The target is the PH domain of Mid2, a septin ring organizing protein from the fission yeast Schizosaccharomyces pombe. Its binding site combines strands bearing hydrophobic and charged side chains with several loops, one of them rich in acidic residues.

Target sequence: TLLCDGYLCQQGGDCPYWRRRYFQLIGSKLVAFQQFSKVRRATIDLSEATHIVDDNHYSDEEELEGYLYFESGFRIIFSNGDYIDFYAETVGEKDEWMSTLRQHLG

The starting binder, an antibody Fv: VH: QVQLVQSGAEVKKPGSSVKVSCKASGGTFSYSIISWVRQAPGQGLEWMGGIYPIVGVTNYAQKFQGRVTITADESTSTAYMELSSLRSEDTAVYYCARENKRVRHVLLIWGQGTMVTVSS VL: DIQMTQSPSTLSASVGDRVTITCRASRDIYESLAWYQQKPGKAPKLLIYLADTLQSGVPSRFSGSGSGTEFTLTISSLQPDDFATYYCQQGGSSTLGTFGGGTKVEIK

Binder residues carry H: for the heavy chain or L: for the light chain, and target residues have no prefix. Numbering is sequential along each chain. Each mutant is made from, and compared with, the best design so far, called the template. All structures and effects on binding are inferred by computation, and none is measured.

What is the verdict on H:p.Asn100Thr/H:p.Lys101Arg/L:p.Glu31Lys: a help, a hindrance or neither? A predicted hindrance. In the template, H:Lys101 in CDR-H3 forms a salt bridge with Asp55, L:Glu31 in CDR-L1 rests against Tyr17, and H:Asn100 has no lasting contact. The mutant cannot be placed reliably on the target, so the cause stays unclear.

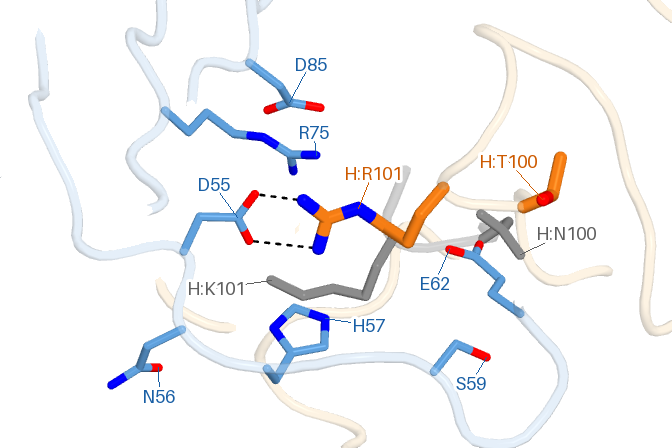
H:p.Lys101Arg/H:p.Asn100Thr near Asp55, Glu62 and Arg75, with old side chains gray, new ones orange and target residues blue. Throughout, dashed lines are the polar contacts of just the one model drawn; the text counts only contacts that most of the models share.

Does L:p.Tyr49Val/L:p.Thr95Ser bind better or worse than the template? About the same, by prediction. Framework position L:49 gives up only glancing contact with Glu65 and Tyr67, while L:95 in CDR-L3 trades Asn80 for Asp82. These modest differences leave the template in place.

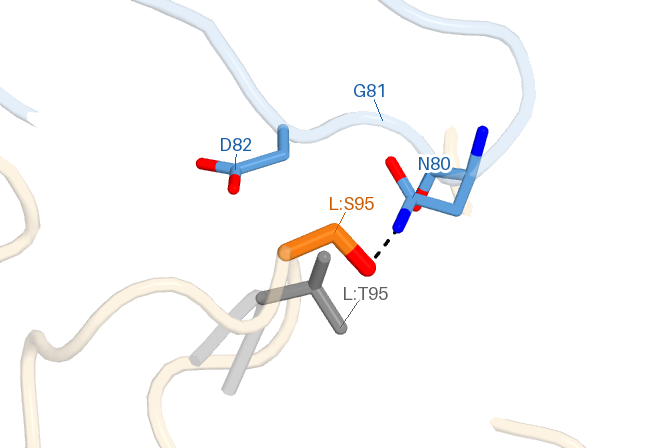
L:p.Thr95Ser beside Asn80, Gly81 and Asp82.

How would the affinity of H:p.Thr28Asn/L:p.Ser32Tyr compare? It is predicted to be higher, and this mutant becomes the template. In CDR-L1, the serine only brushes Pro16, whereas L:Tyr32 lies against Gly12 and Pro16 and hydrogen bonds to the backbone of Gly13 and Cys15. Glycines leave a loop's backbone accessible, which suits a flat ring with a polar tip. H:28 in CDR-H1 loses most of its contact with His57 and Tyr58, so the tyrosine is the likelier contributor, though the changes are not separated.

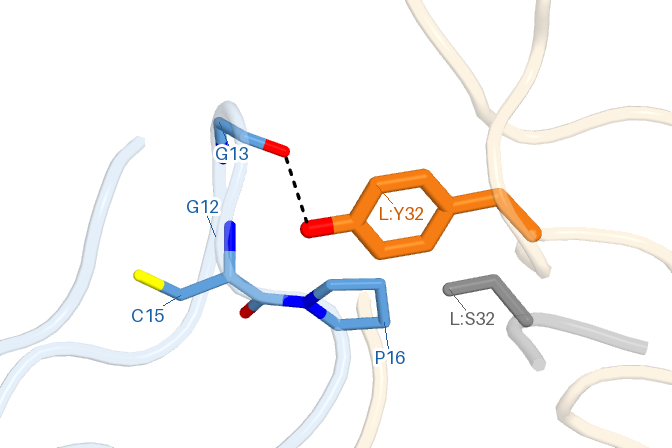
L:p.Ser32Tyr with Gly12, Gly13, Cys15 and Pro16.

Would L:p.Tyr32His be expected to raise or lower binding? Lower it, most likely. Histidine still touches Pro16 and hydrogen bonds to its backbone, but loses Gly12 and the bonds to Gly13 and Cys15. This lone change suggests that the shorter ring cannot replace tyrosine's reach along the loop.

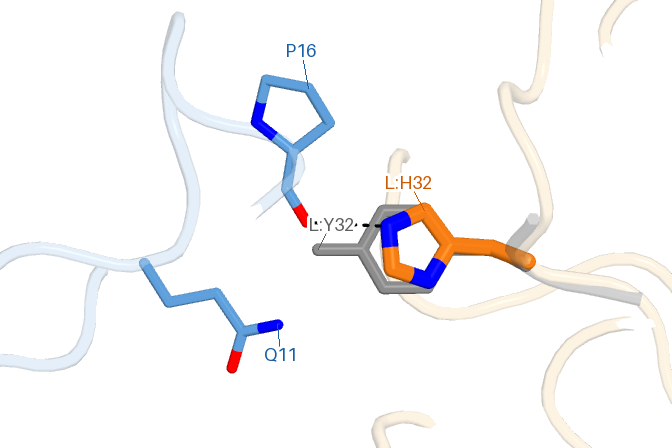
L:p.Tyr32His near Gln11 and Pro16, with the old binder laid onto the new pose.

Does H:p.Tyr52Ile/L:p.Thr53Val sacrifice binding strength? No, predicted strength is roughly preserved. In CDR-H2, isoleucine keeps the hydrophobic contact with Ile77 while giving up Val53 and Arg75. L:53 in CDR-L2 merely grazes Tyr17 either way. H:Arg98 gains a salt bridge with Glu62, which may offset the losses. The template stays.

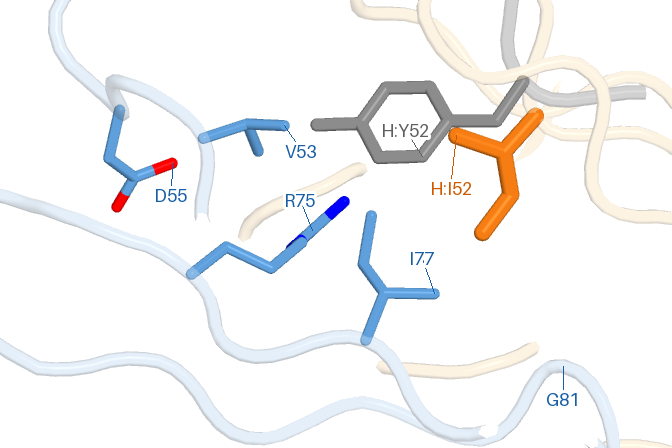
H:p.Tyr52Ile with Val53, Arg75 and Ile77.

How does H:p.Asn28Val/H:p.Arg102Glu/L:p.Tyr32Trp compare with the template? Its predicted affinity falls far short. H:Arg102 in CDR-H3 lies against Tyr67 and makes a backbone hydrogen bond with Gln11. The glutamate loses both and sits near Asp60, where like charges plausibly repel. L:Trp32 keeps most of the tyrosine's contacts but not the Cys15 bond, and H:Val28 settles against Tyr58. The binder also shifts, and H:Arg104 loses its salt bridge with Asp82.

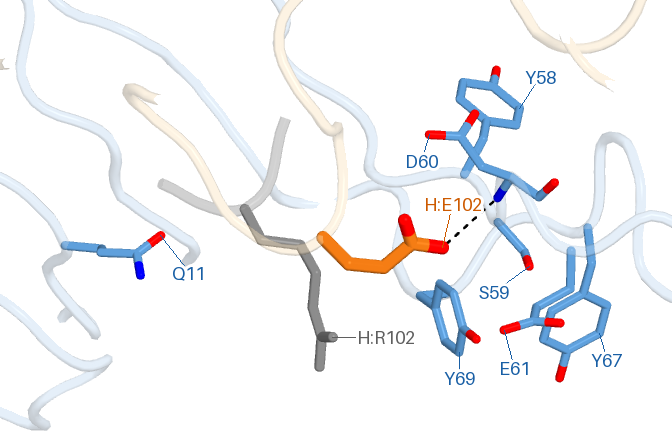
H:p.Arg102Glu among Gln11, Ser59, Asp60 and Tyr67.

Is H:p.Val55Asp/H:p.Arg98His/H:p.Arg104Lys a help, a hindrance or neither? A large hindrance in the prediction, with no dependable binding arrangement. In the template, H:Val55 in CDR-H2 touches His51, H:Arg98 pairs with Asp60, and H:Arg104 pairs with Asp82 while lying against Tyr83. A charge at a hydrophobic contact or the loss of either CDR-H3 arginine could be responsible.

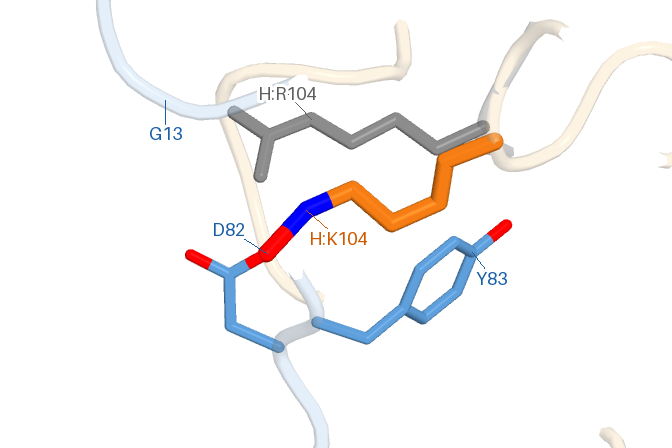
H:p.Arg104Lys near Gly13, Asp82 and Tyr83.

Does H:p.Asn100Ala/H:p.Lys101Arg/L:p.Glu31Ser bind better or worse? Better, by prediction, and it becomes the template. The binder shifts, and H:Ala100 meets Leu64 where asparagine only skimmed Glu63. H:Lys101 has only faint contacts in the outgoing template, but arginine pairs with Asp55, lies against Tyr58 and makes backbone hydrogen bonds with Arg75 and Tyr83, despite the nearby positive charge of Arg75. L:31 keeps its Pro16 contact. The same arginine appears in the first mutant, which fares worse, so any benefit seems to depend on the surrounding sequence.

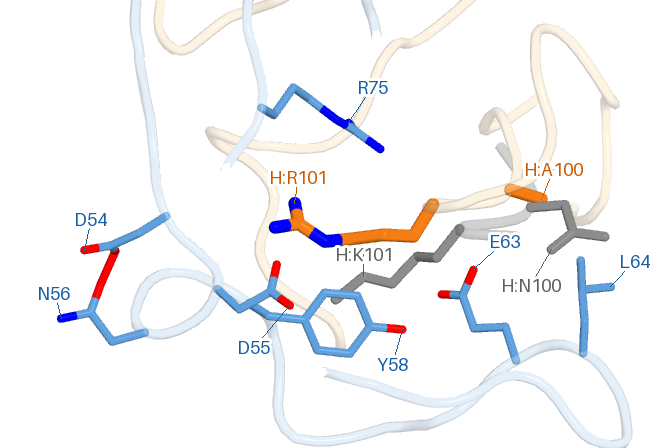
H:p.Lys101Arg/H:p.Asn100Ala with Asp55, Tyr58, Leu64 and Arg75.

What affinity would you expect from H:p.Asn28Thr/H:p.Arg101Lys/H:p.Leu108Asp? The computed affinity is lower than the template's. H:Lys101 retains only the Asp55 salt bridge, and H:Thr28 loses a hydrogen bond to the His57 backbone. In CDR-H3, H:Leu108 rests against Glu63 and Leu64, while aspartate makes no lasting contact, as might be expected beside an acidic loop. The binder shifts, and the blame cannot be divided.

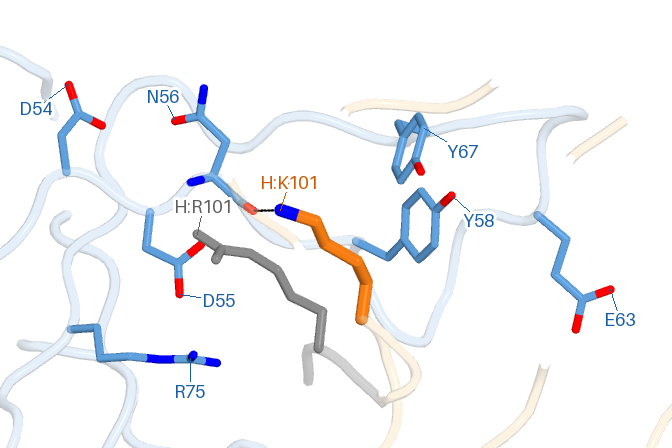
H:p.Arg101Lys near Asp55, Tyr58 and Arg75.

Would H:p.Ile33Glu/L:p.Tyr32Thr/L:p.Tyr49His raise or lower binding? It is predicted to lower it sharply, and no trustworthy complex emerges. All the replaced residues have nonpolar contacts in the template: H:Ile33 in CDR-H1 with Tyr83, L:Tyr32 with the glycines and Pro16, and L:Tyr49 with Leu64. Charged or smaller side chains probably cover these surfaces poorly.

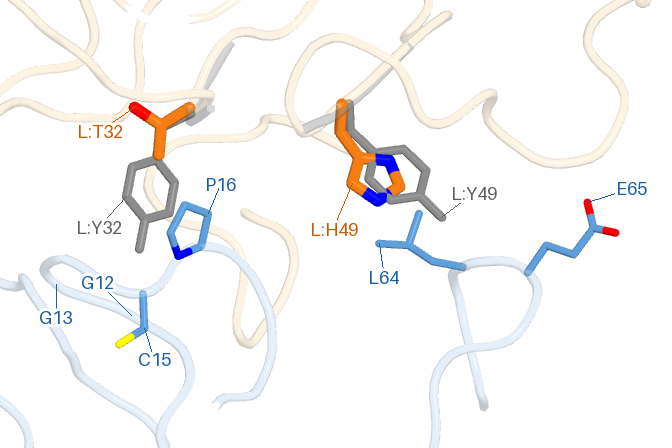
L:p.Tyr49His/L:p.Tyr32Thr near Gly13, Pro16 and Leu64, with the mutant laid onto the earlier design's pose.

Does H:p.Arg101Lys/L:p.Tyr32Ser sacrifice binding strength? Yes, predicted strength drops. Lysine preserves much of the arginine's role, including Asp55, Tyr58 and the backbone bond with Arg75, though not the bond with Tyr83. Serine loses all steady contact with the glycine loop, which makes the missing tyrosine the stronger suspect.

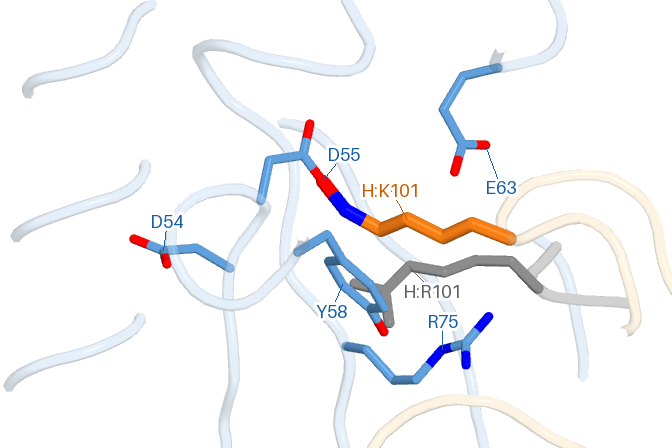
H:p.Arg101Lys with Asp55, Tyr58 and Arg75.

Where does H:p.Tyr52Ile/L:p.Tyr32Asn stand against the template? Far below it in modelled affinity. L:Asn32 just brushes Pro16 and loses the Gly13 bond. H:Ile52 keeps Ile77 but cannot make tyrosine's hydrogen bond to Arg75, and H:Arg102 loses a salt bridge with Asp85. The earlier tolerance of this isoleucine points toward L:32, although the template has changed since then.

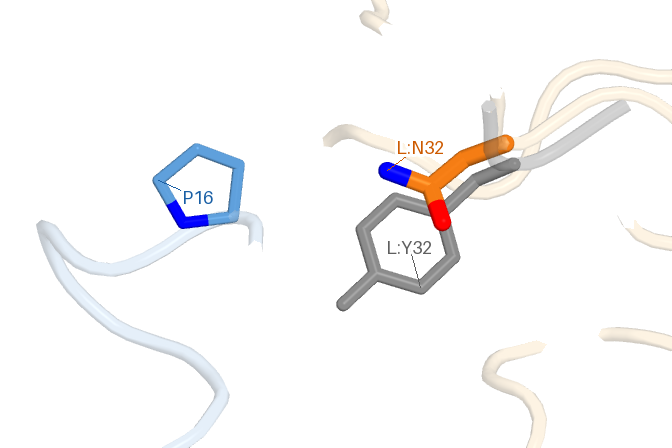
L:p.Tyr32Asn beside Pro16, with the old binder laid onto the new pose.

What is your verdict on H:p.Asn28Tyr? Neither help nor hindrance, in the prediction. A hydrogen bond to the His57 backbone gives way to contact with Ser59. This position seems to accept quite different side chains, and the template keeps its asparagine.

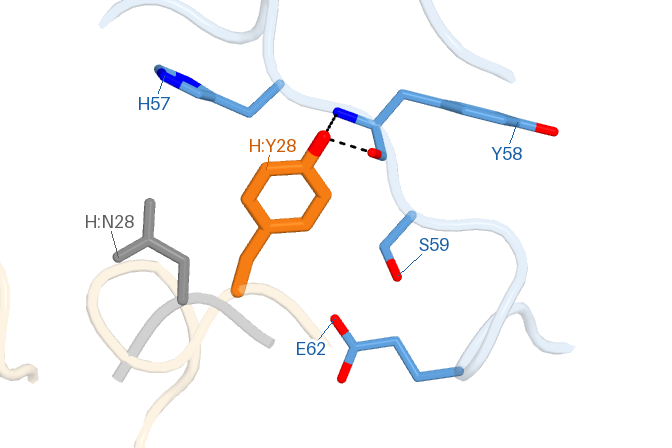
H:p.Asn28Tyr near His57, Tyr58 and Ser59.

Does L:p.Leu96Gln bind better or worse? Predicted binding improves, making this the template. Neither side chain at this CDR-L3 position has a lasting contact with the target. Elsewhere, H:Val57 gains Gly81 and L:Ser31 gains Tyr17, while L:Tyr32 loosens against the glycines. The contacts do not explain the gain, which may be indirect.

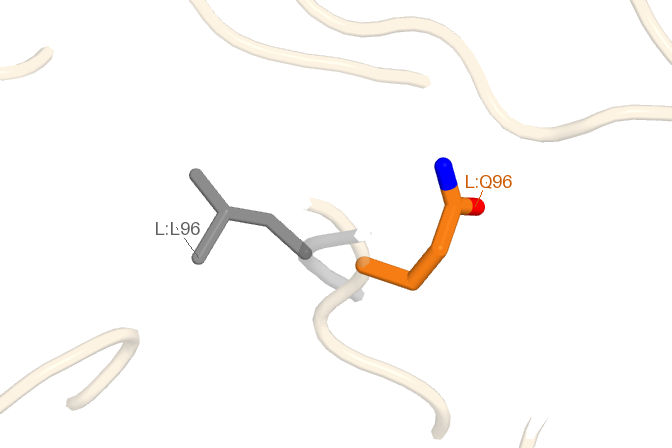
L:p.Leu96Gln, with no target residue close enough to be drawn.

How would the affinity of H:p.Val55Asp/H:p.Leu108Trp/L:p.Tyr32Phe compare? It is predicted to be much lower, with no reliable placement on the target. Phenylalanine lacks the hydroxyl that probably bonds L:Tyr32 to the Gly13 backbone. Aspartate puts a charge where H:Val55 meets His51 and Ile77, and tryptophan adds bulk where H:Leu108 skims Glu62 and Glu63. Both mutants containing H:Asp55 fare very poorly, but neither isolates it.

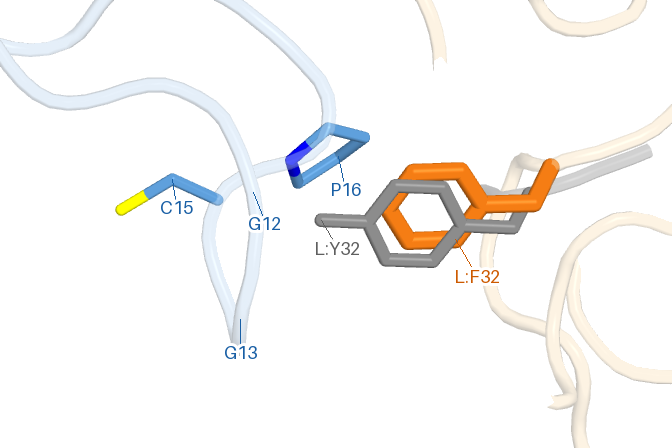
L:p.Tyr32Phe near Gly12, Gly13, Cys15 and Pro16.

Would L:p.Thr53Asn/L:p.Gln55Lys be expected to raise or lower binding? Raise it, most likely, and both changes are kept. In CDR-L2, L:Asn53 turns a glancing contact with Tyr17 into a hydrogen bond. L:Gln55 only brushes Leu64 and Glu65, whereas lysine forms a salt bridge with Glu62, complementing the acidic loop. Either or both may account for the gain.

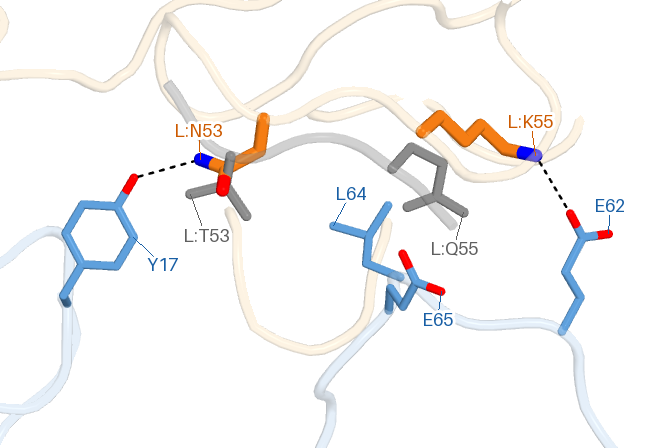
L:p.Gln55Lys/L:p.Thr53Asn with Tyr17, Glu62, Leu64 and Glu65.

This last mutant is the best design overall, with a confidently modelled interface and predicted binding far better than at the start. It carries H:p.Thr28Asn/H:p.Asn100Ala/H:p.Lys101Arg and L:p.Glu31Ser/L:p.Ser32Tyr/L:p.Thr53Asn/L:p.Gln55Lys/L:p.Leu96Gln.

Final sequence: VH: QVQLVQSGAEVKKPGSSVKVSCKASGGNFSYSIISWVRQAPGQGLEWMGGIYPIVGVTNYAQKFQGRVTITADESTSTAYMELSSLRSEDTAVYYCAREARRVRHVLLIWGQGTMVTVSS VL: DIQMTQSPSTLSASVGDRVTITCRASRDIYSYLAWYQQKPGKAPKLLIYLADNLKSGVPSRFSGSGSGTEFTLTISSLQPDDFATYYCQQGGSSTQGTFGGGTKVEIK

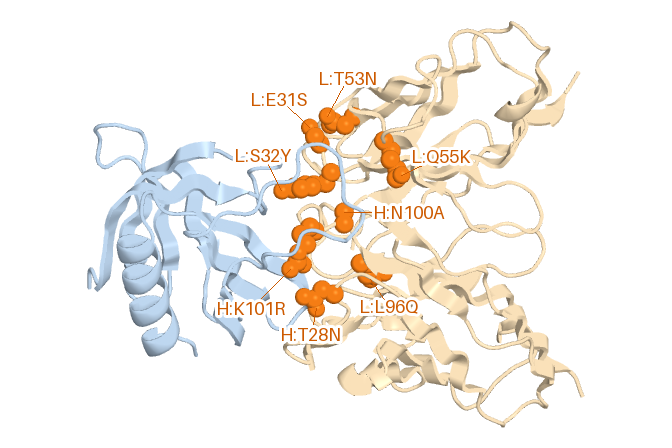
The whole final complex, with the target pale blue, the binder pale orange and side chains that differ from the start shown as orange spheres.

For this target, the predictions favor tyrosine at L:32, with its ring against Pro16 and its hydroxyl available to the glycine loop's backbone. They also favor an arginine-rich CDR-H3. In the final model, H:Arg98 pairs with Glu61 and Glu63, H:Arg102 pairs with Asp55 and Asp85, H:Arg101 lies against Tyr58 and Tyr67, and H:Arg104 rests on Tyr83. L:Lys55 adds a positive partner for Glu62, and L:Asn53 a polar one for Tyr17.

Around these, the favored designs keep nonpolar surfaces together: H:Ile33 against Tyr83, H:Tyr52 and H:Val55 against Ile77, and H:Ala100 and L:Tyr49 against Leu64. Glutamine is preferred to leucine at L:96 for unclear reasons, and H:28 appears tolerant.

The predictions argue against replacing L:Tyr32, since every mutant that does so fares worse. They also discourage acidic residues at H:33, H:55, H:102 and H:108, although each of those is tested only alongside other changes.